# Mutations in an antibody Fv designed against a Priestia DUF2642 protein

The target is a DUF2642 domain-containing protein from Priestia: MFESFLAAELTKHIGTPVEVAMSDGLVEGIITSVTGNLLTILQTVGYGYGTTTTPLTISIPAINFVTFSPVA

The starting Fv, numbered sequentially along each chain, is: VH: QVQLQQSGAELVKPGASVKLSCTPSGFSITENYIQWVKQRPEQGLEWIGRIFPYAGNTKYDPKFQGKATITADTSSNTAYLQLSSLTSEDTAVYYCASTPLSYEGNYGMDYWGQGTTVTVSS VL: DIEMTQSPSSLGVSVGEKVTMSCKSSQNLLGNIGSRYYLAWYQQKPGQSPKLLIYWASTRHSGVPDRFTGTGSGTDFTLTISSVKAEDLAVYYCQQSYERPLTFGAGTKLELK

Here is the predicted structure of the unmutated complex.
Amino acid sequence: MFESFLAAELTKHIGTPVEVAMSDGLVEGIITSVTGNLLTILQTVGYGYGTTTTPLTISIPAINFVTFSPVA
Amino acid sequence: QVQLQQSGAELVKPGASVKLSCTPSGFSITENYIQWVKQRPEQGLEWIGRIFPYAGNTKYDPKFQGKATITADTSSNTAYLQLSSLTSEDTAVYYCASTPLSYEGNYGMDYWGQGTTVTVSS
Amino acid sequence: DIEMTQSPSSLGVSVGEKVTMSCKSSQNLLGNIGSRYYLAWYQQKPGQSPKLLIYWASTRHSGVPDRFTGTGSGTDFTLTISSVKAEDLAVYYCQQSYERPLTFGAGTKLELK
């Protein structure tokens, strides 16, 4: 139930920068797809210009909460 | 050397459509947002919208909904702006610009194309 | 939409002078991820495309000389050129990226006296 609401909400925000909180840490990146119970982000490392990106797949049931950037 | 190369000037009739192109060199469009900005002569800058080419997602200023269509072809590393139903109000310089991906996402537009002049004649 | 108000609309200056120009937004530009103000400054010389000078209100873009300084917070922002050079003659625009649509100020034109 929480997972299905979260998956729908994440799908609305494809292309949006986010912070994804899980029990083992915080992951930062840009949402690229939602398929089933899997969220894919381009994980960003660093600040400003020179940021590197790495695709990361996250189990939606493992997410505690998500913070969305207001724009981008 | 990093550049965004835009297509050449357009002289078009009212009611026609035009499709402008923007091809970066030195980076992949899938590592950026690509944004489009309109500037009329002696006027300021208006944001049209942007595409996130990695996922194909677009966002527009509501004023340009129905006027502008932004697309990208990642295999050719090229973004496009299509303008439909042209009127004299569409006569302007159109810029593409890149914004690097970051979770904070809001740095501004770091590289700009040279601009494409569209002239809508009667 | 967030309205961006720049002043003055034009400035006459001599080479070597210090100049300041103002940009005010109709609402606070403080983002909710990090502690960033989503405010950028651009320089546009005649016949050229805009060039990014400052982002996040105060961070210089790569290659921008240190005579360009962005300051401010909330709704009030300032671009300062500590000692103007002839190559700095341009129109300067501020721009918010806090919410869509992204909006620009009307510009401040810097001219020689």

All structures and outcomes below are computed by a structure prediction model, not measured, and real binding may differ.

(1) The mutant heavy Y107→R/light Y38→K/light E99→I ranks about the same as the starting design and is set aside. In CDR-H3, heavy Y107 rests against target G48, whereas the arginine only grazes target Y47. Light Y38 in CDR-L1 loses its packing on target P70 as a lysine, and light 99 in CDR-L3 stays marginal to target V71. Both tyrosine contacts appear dispensable in this combination.

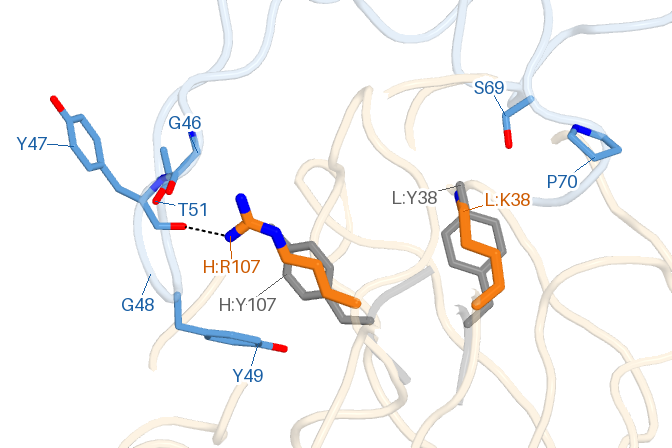
Heavy Y107→R/light Y38→K near target Y47, G48 and P70, with old side chains in gray, new ones in orange and target residues in blue. The close-ups each come from a single predicted structure, whose polar contacts are dashed; a bond that most other predictions lack is treated as absent in the text.

(2) Heavy G105→D/heavy G108→Y/light Y98→K is predicted to be neutral and is not kept. Where glycine only brushes target P17, heavy D105 fits against target P17, S69, V71 and A72, hydrogen bonding to S69 and the A72 backbone. Heavy 108 makes no lasting contact in either form. Light K98 gives up the tyrosine's packing on target P70, and CDR-L1 loses contacts with target E19, F68 and S69, so gains and losses may cancel.

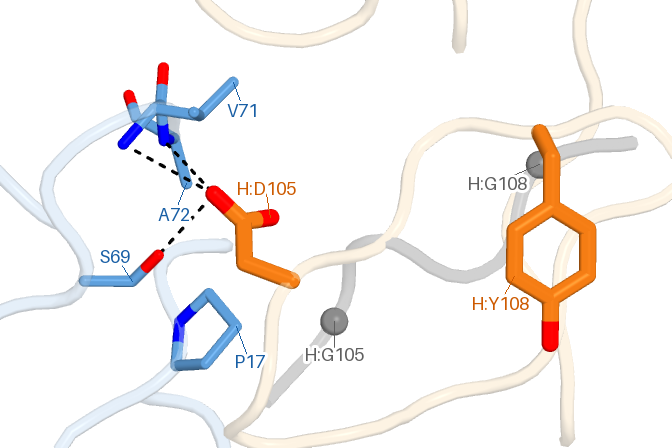
Heavy G105→D/heavy G108→Y with target P17, S69, V71 and A72.

(3) Heavy N106→D, in CDR-H3, leaves the ranking essentially unchanged and is dropped. The asparagine lies against target V71 and A72 and hydrogen bonds to the V71 backbone. Aspartate, which lacks the amide donor, retains only a glancing contact with V71. That bond therefore seems to contribute little.

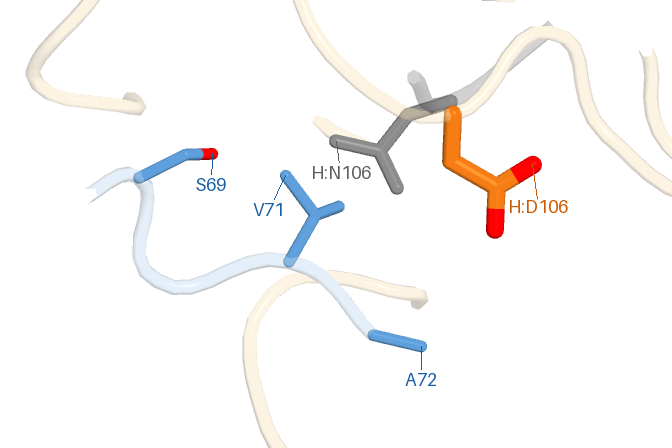
Heavy N106→D beside target S69, V71 and A72.

(4) Heavy N57→D/Y103→F/Y107→G ranks better and becomes the best design so far. Heavy 57, in CDR-H2, meets target I14 with either side chain. Heavy Y103 packs against target E28 and bonds through its backbone to target T44, while the phenylalanine lies instead on target G48, which heavy 107 releases on becoming glycine. Heavy S102 also reaches target T51. Removing a bulky ring may let CDR-H3 settle differently against the target's glycine-rich loop, although the three mutations cannot be separated.

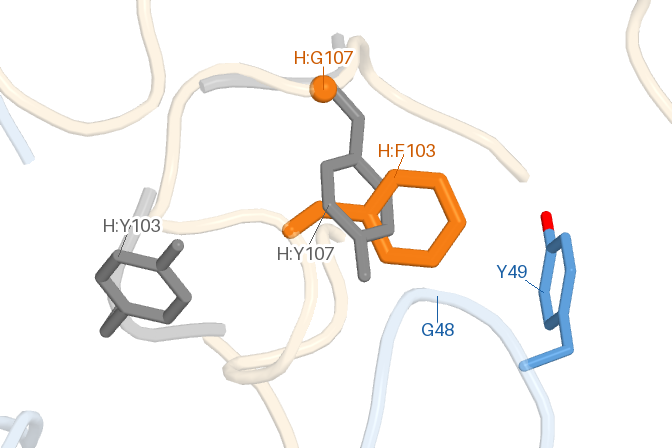
Heavy Y103→F/Y107→G near target G48 and Y49, with the old binder laid onto the new pose.

(5) For heavy E31→D/Y54→R/S102→R the predicted effect is negative, and the mutant is discarded. Heavy 31, in CDR-H1, has no stable contact before or after. In CDR-H2, heavy Y54 covers target T32 and L42, but arginine keeps only L42. Heavy S102 hydrogen bonds to the backbone of target G48 and touches T51, whereas arginine merely skims target T44, Y47 and G48. Long, charged side chains may fit poorly in place of a flat ring and a small hydroxyl.

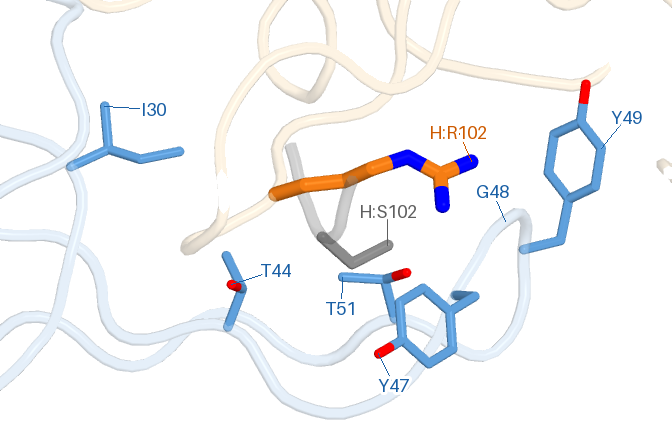
Heavy S102→R among target T44, Y47, G48, Y49 and T51.

(6) Heavy Y33→P/Y54→N/L101→P ranks far worse and is rejected. In the best design so far, heavy Y33 of CDR-H1 hydrogen bonds to the backbone of target G15 and packs against I30 and A72. Heavy Y54 covers target T32 and L42, and heavy L101 of CDR-H3 also meets I30. The mutant cannot be placed reliably on the target. Lost hydrophobic packing and loop distortion by the prolines are both plausible causes.

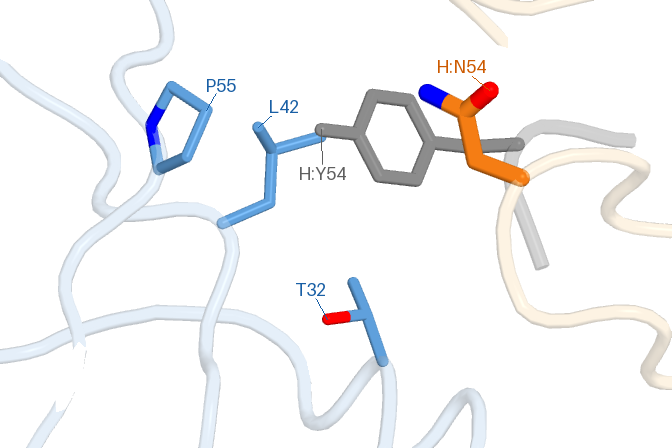
Heavy Y54→N near target T32 and L42, with the mutant laid onto the earlier design's pose.

(7) Heavy Y33→M/light Y98→L is predicted to be strongly deleterious and is not retained. Again the model finds no dependable binding arrangement. Both replacements are hydrophobic, but methionine cannot reproduce the tyrosine's hydrogen bond to target G15, and leucine offers no ring to target P70. Since light Y98 was replaced without net cost in mutant 2, heavy 33 is the likelier cause.

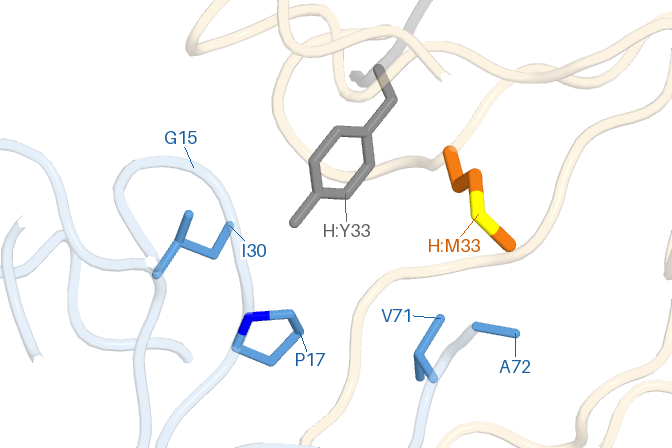
Heavy Y33→M with target G15, P17, I30, V71 and A72.

(8) The predicted effect of light R100→F, in CDR-L3, is neutral, so the arginine stays. It contacts target V71 and hydrogen bonds to the backbone of A72, the last residue of the target chain. Phenylalanine packs against both but forms no such bond, and heavy R50 loses its own bond to A72. Added nonpolar contact may roughly offset the polar losses.

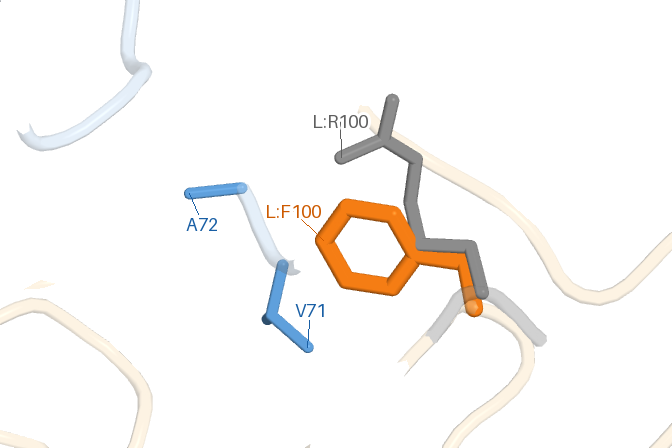
Light R100→F beside target V71 and A72.

(9) Heavy Y111→H, at the end of CDR-H3, ranks level with the best design so far and is left behind. Both rings only brush target Y49, so there is little contact here to gain or lose.

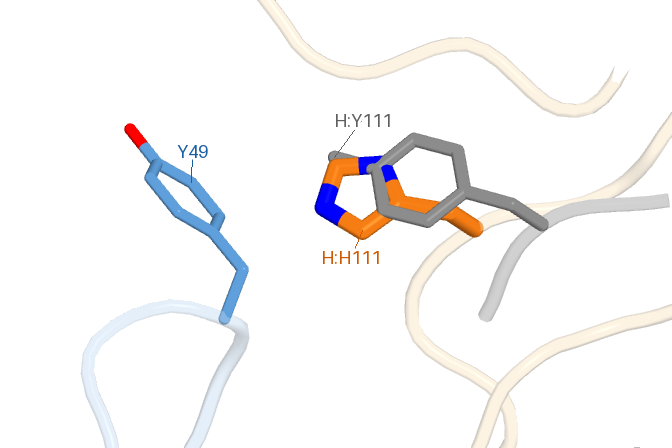
Heavy Y111→H near target Y49.

(10) Heavy Y33→G has a large negative predicted effect and is discarded. Glycine removes both the hydroxyl that can bond to the target G15 backbone and the ring that meets target I30 and A72, and the complex is no longer modelled with confidence. This single mutation shows that the design depends on the side chain, and losing it could also account for mutants 6 and 7.

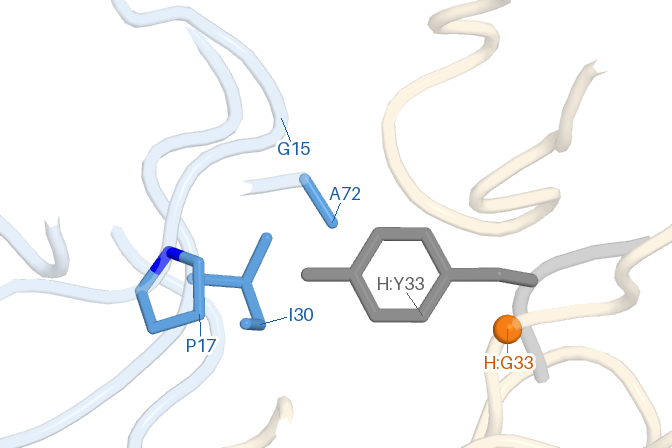
Heavy Y33→G with target G15, P17, I30 and A72.

(11) Light I33→S/Y38→S makes no appreciable difference to the ranking and is not adopted. In CDR-L1, light I33 spans target V18, E19, T67 and S69, and light Y38 lies on target P70. Neither serine holds a contact. As mutant 1 hinted, this edge of the interface seems to matter less than its contacts would suggest.

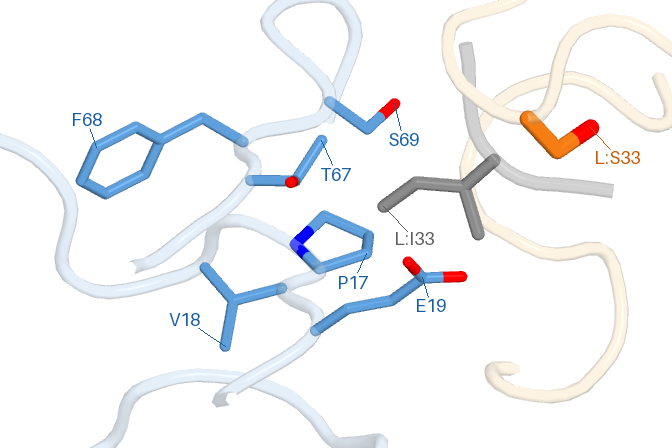
Light I33→S near target V18, E19, T67 and S69.

(12) With heavy F52→S/light Y55→W the design ranks far worse, and neither mutation is kept. Heavy F52 in CDR-H2 lies across target G15, I30 and T32, beside heavy Y33, while light Y55 is a framework residue with no regular target contact. The mutant's placement is uncertain. Serine is probably too small and polar to cover this patch, though the bulkier tryptophan could also disturb the Fv.

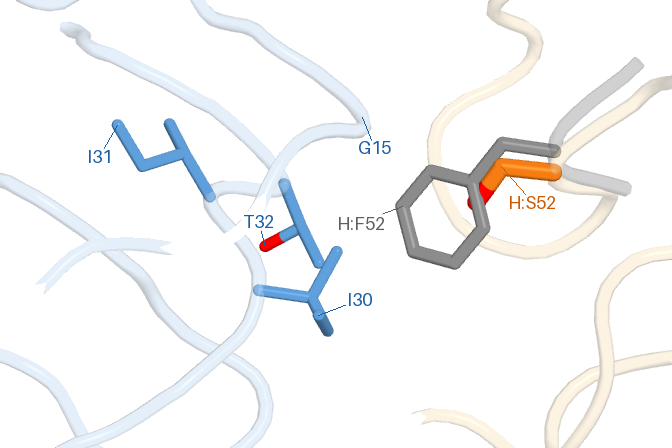
Heavy F52→S with target G15, I30, I31 and T32.

(13) Heavy N32→G is predicted to be beneficial and gives a new best design so far. Neither residue at this CDR-H1 position makes a sustained target contact, so the effect is presumably indirect, perhaps through added space or backbone freedom. The adjacent heavy Y33 shifts its packing from target I30 to G15. Heavy R50 gains a hydrogen bond to the target I14 backbone and heavy S98 reaches target Y49, while heavy S102 leaves target T51 and light N32 leaves target P70.

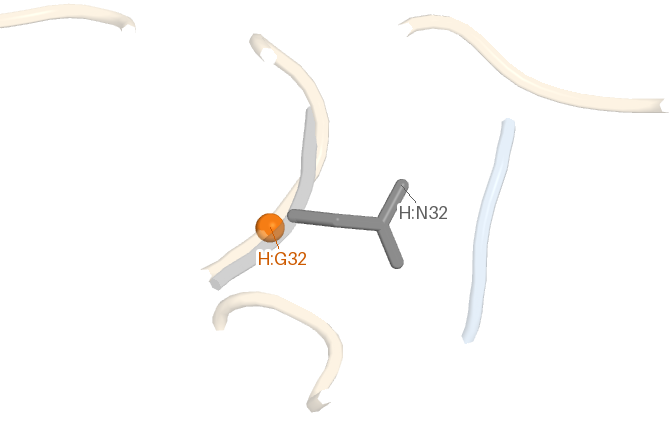
Heavy N32→G, with no target residue close enough to be drawn.

(14) Heavy T99→I, in CDR-H3, ranks better and is carried forward. The threonine's backbone hydrogen bonds to target Y49, which isoleucine hardly touches. Elsewhere, however, heavy D110 gains a hydrogen bond to Y49, heavy L101 reaches target L42 and heavy F52 reaches target I14. Isoleucine keeps threonine's branched shape but is larger and nonpolar, and it may help by positioning the loop.

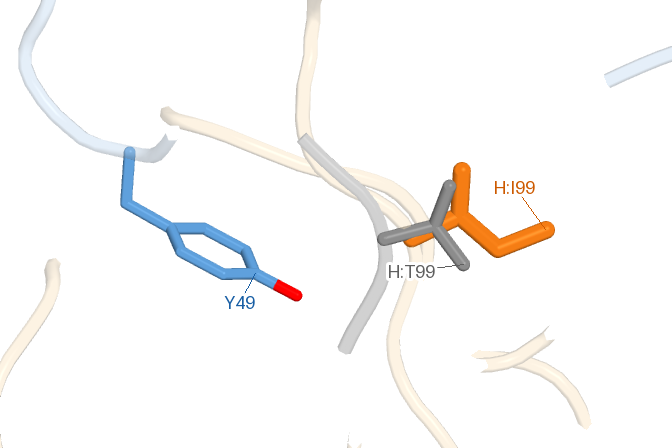
Heavy T99→I near target Y49.

(15) For light G34→K/R100→F the predicted effect is positive, and both mutations join the best design so far. Light 34, in CDR-L1, stays clear of steady contact. Light R100 by now touches only target V71, whereas phenylalanine covers V71 and A72, and light Y98 gains a backbone-to-backbone hydrogen bond with V71. Unlike in mutant 8, the arginine has no bond to A72 to lose. That may explain the different outcome, but the lysine could also contribute.

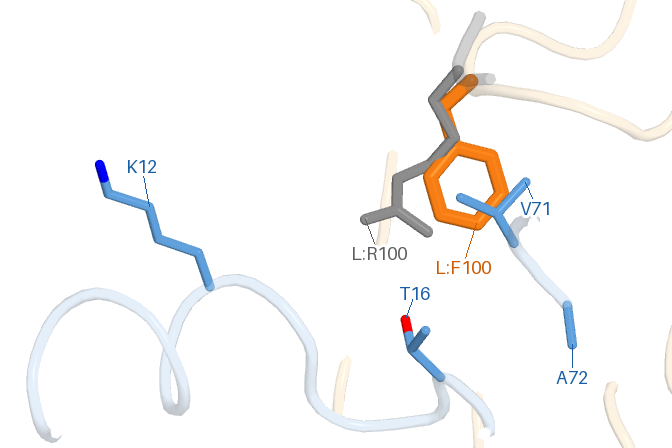
Light R100→F with target K12, T16, V71 and A72.

(16) Heavy F27→Y/D57→V ranks worse and is abandoned. Either ring at heavy 27, in CDR-H1, packs against target Y49, and valine keeps the aspartate's contact with target I14. Heavy R50 loses its bond to the I14 backbone, although heavy E31 and I99 gain bonds to target G50 and Y49, respectively. The aspartate may help orient R50, but the contacts do not clearly explain the decline.

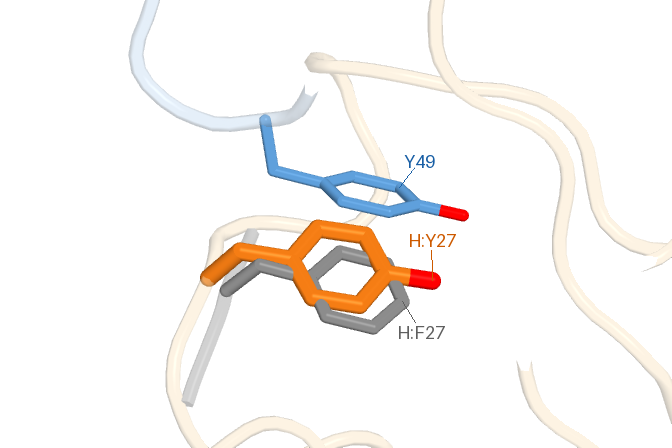
Heavy F27→Y beside target Y49.

(17) Heavy S98→P/P100→H/Y111→V is predicted to be strongly deleterious and is rejected. These CDR-H3 residues surround target Y49: heavy S98 hydrogen bonds to it, heavy Y111 now packs against it, and heavy P100 lies along target Y47, G48 and Y49. None of the replacements maintains a contact. Heavy L101, S102 and E104 also lose target L42, G46 and Y47, respectively, suggesting a wider loss of fit that cannot be assigned to one mutation.

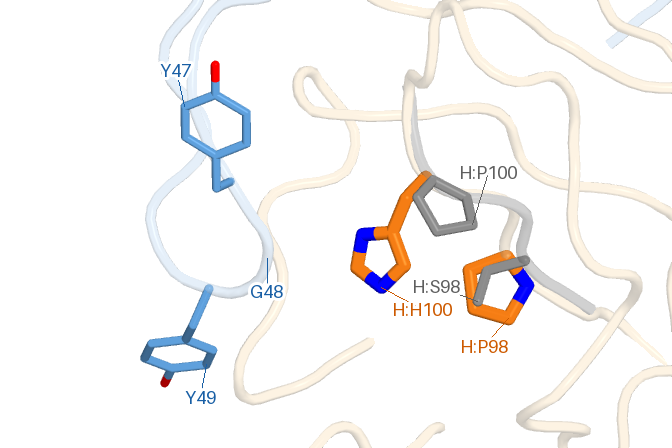
Heavy P100→H/S98→P near target Y47, G48 and Y49.

The best design overall is mutant 15, which ranks far better than the start and has a confidently predicted interface. It carries heavy N32→G/N57→D/T99→I/Y103→F/Y107→G and light G34→K/R100→F.

Its sequence is: VH: QVQLQQSGAELVKPGASVKLSCTPSGFSITEGYIQWVKQRPEQGLEWIGRIFPYAGDTKYDPKFQGKATITADTSSNTAYLQLSSLTSEDTAVYYCASIPLSFEGNGGMDYWGQGTTVTVSS VL: DIEMTQSPSSLGVSVGEKVTMSCKSSQNLLGNIKSRYYLAWYQQKPGQSPKLLIYWASTRHSGVPDRFTGTGSGTDFTLTISSVKAEDLAVYYCQQSYEFPLTFGAGTKLELK

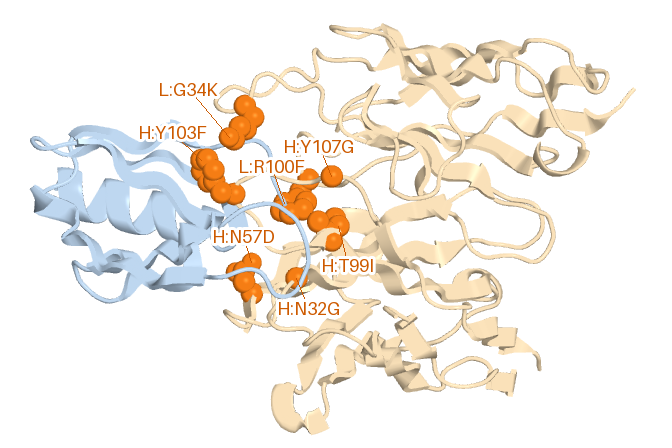
The final complex, with the target in pale blue, the binder in pale orange and side chains that differ from the start as orange spheres.

The predictions favor a binder that covers two regions of this target. The surface formed by target I14, G15, I30, T32 and L42 suits aromatic and hydrophobic side chains, together with hydrogen bond donors for the exposed backbone. Tyrosine at heavy 33 is the clearest requirement. Heavy F52, Y54 and L101 are also worth keeping, although they were changed only in combinations. The second region is the target loop from G46 to Y49. Here the favored arrangement surrounds Y49 with rings at heavy F27, P100 and Y111 and polar partners at heavy S98 and D110, while the small heavy S102 bonds to the loop's backbone.

The predictions also favor glycine at heavy 32 and isoleucine at heavy 99, both apparently acting through other residues. Phenylalanine at light 100 is compatible with target V71 and A72, and CDR-L1 tolerates substitution around target P70. The changes to avoid are replacing heavy Y33 and, less certainly, shrinking the CDR-H2 rings, placing arginines at heavy 54 and 102, or dismantling the pocket around target Y49.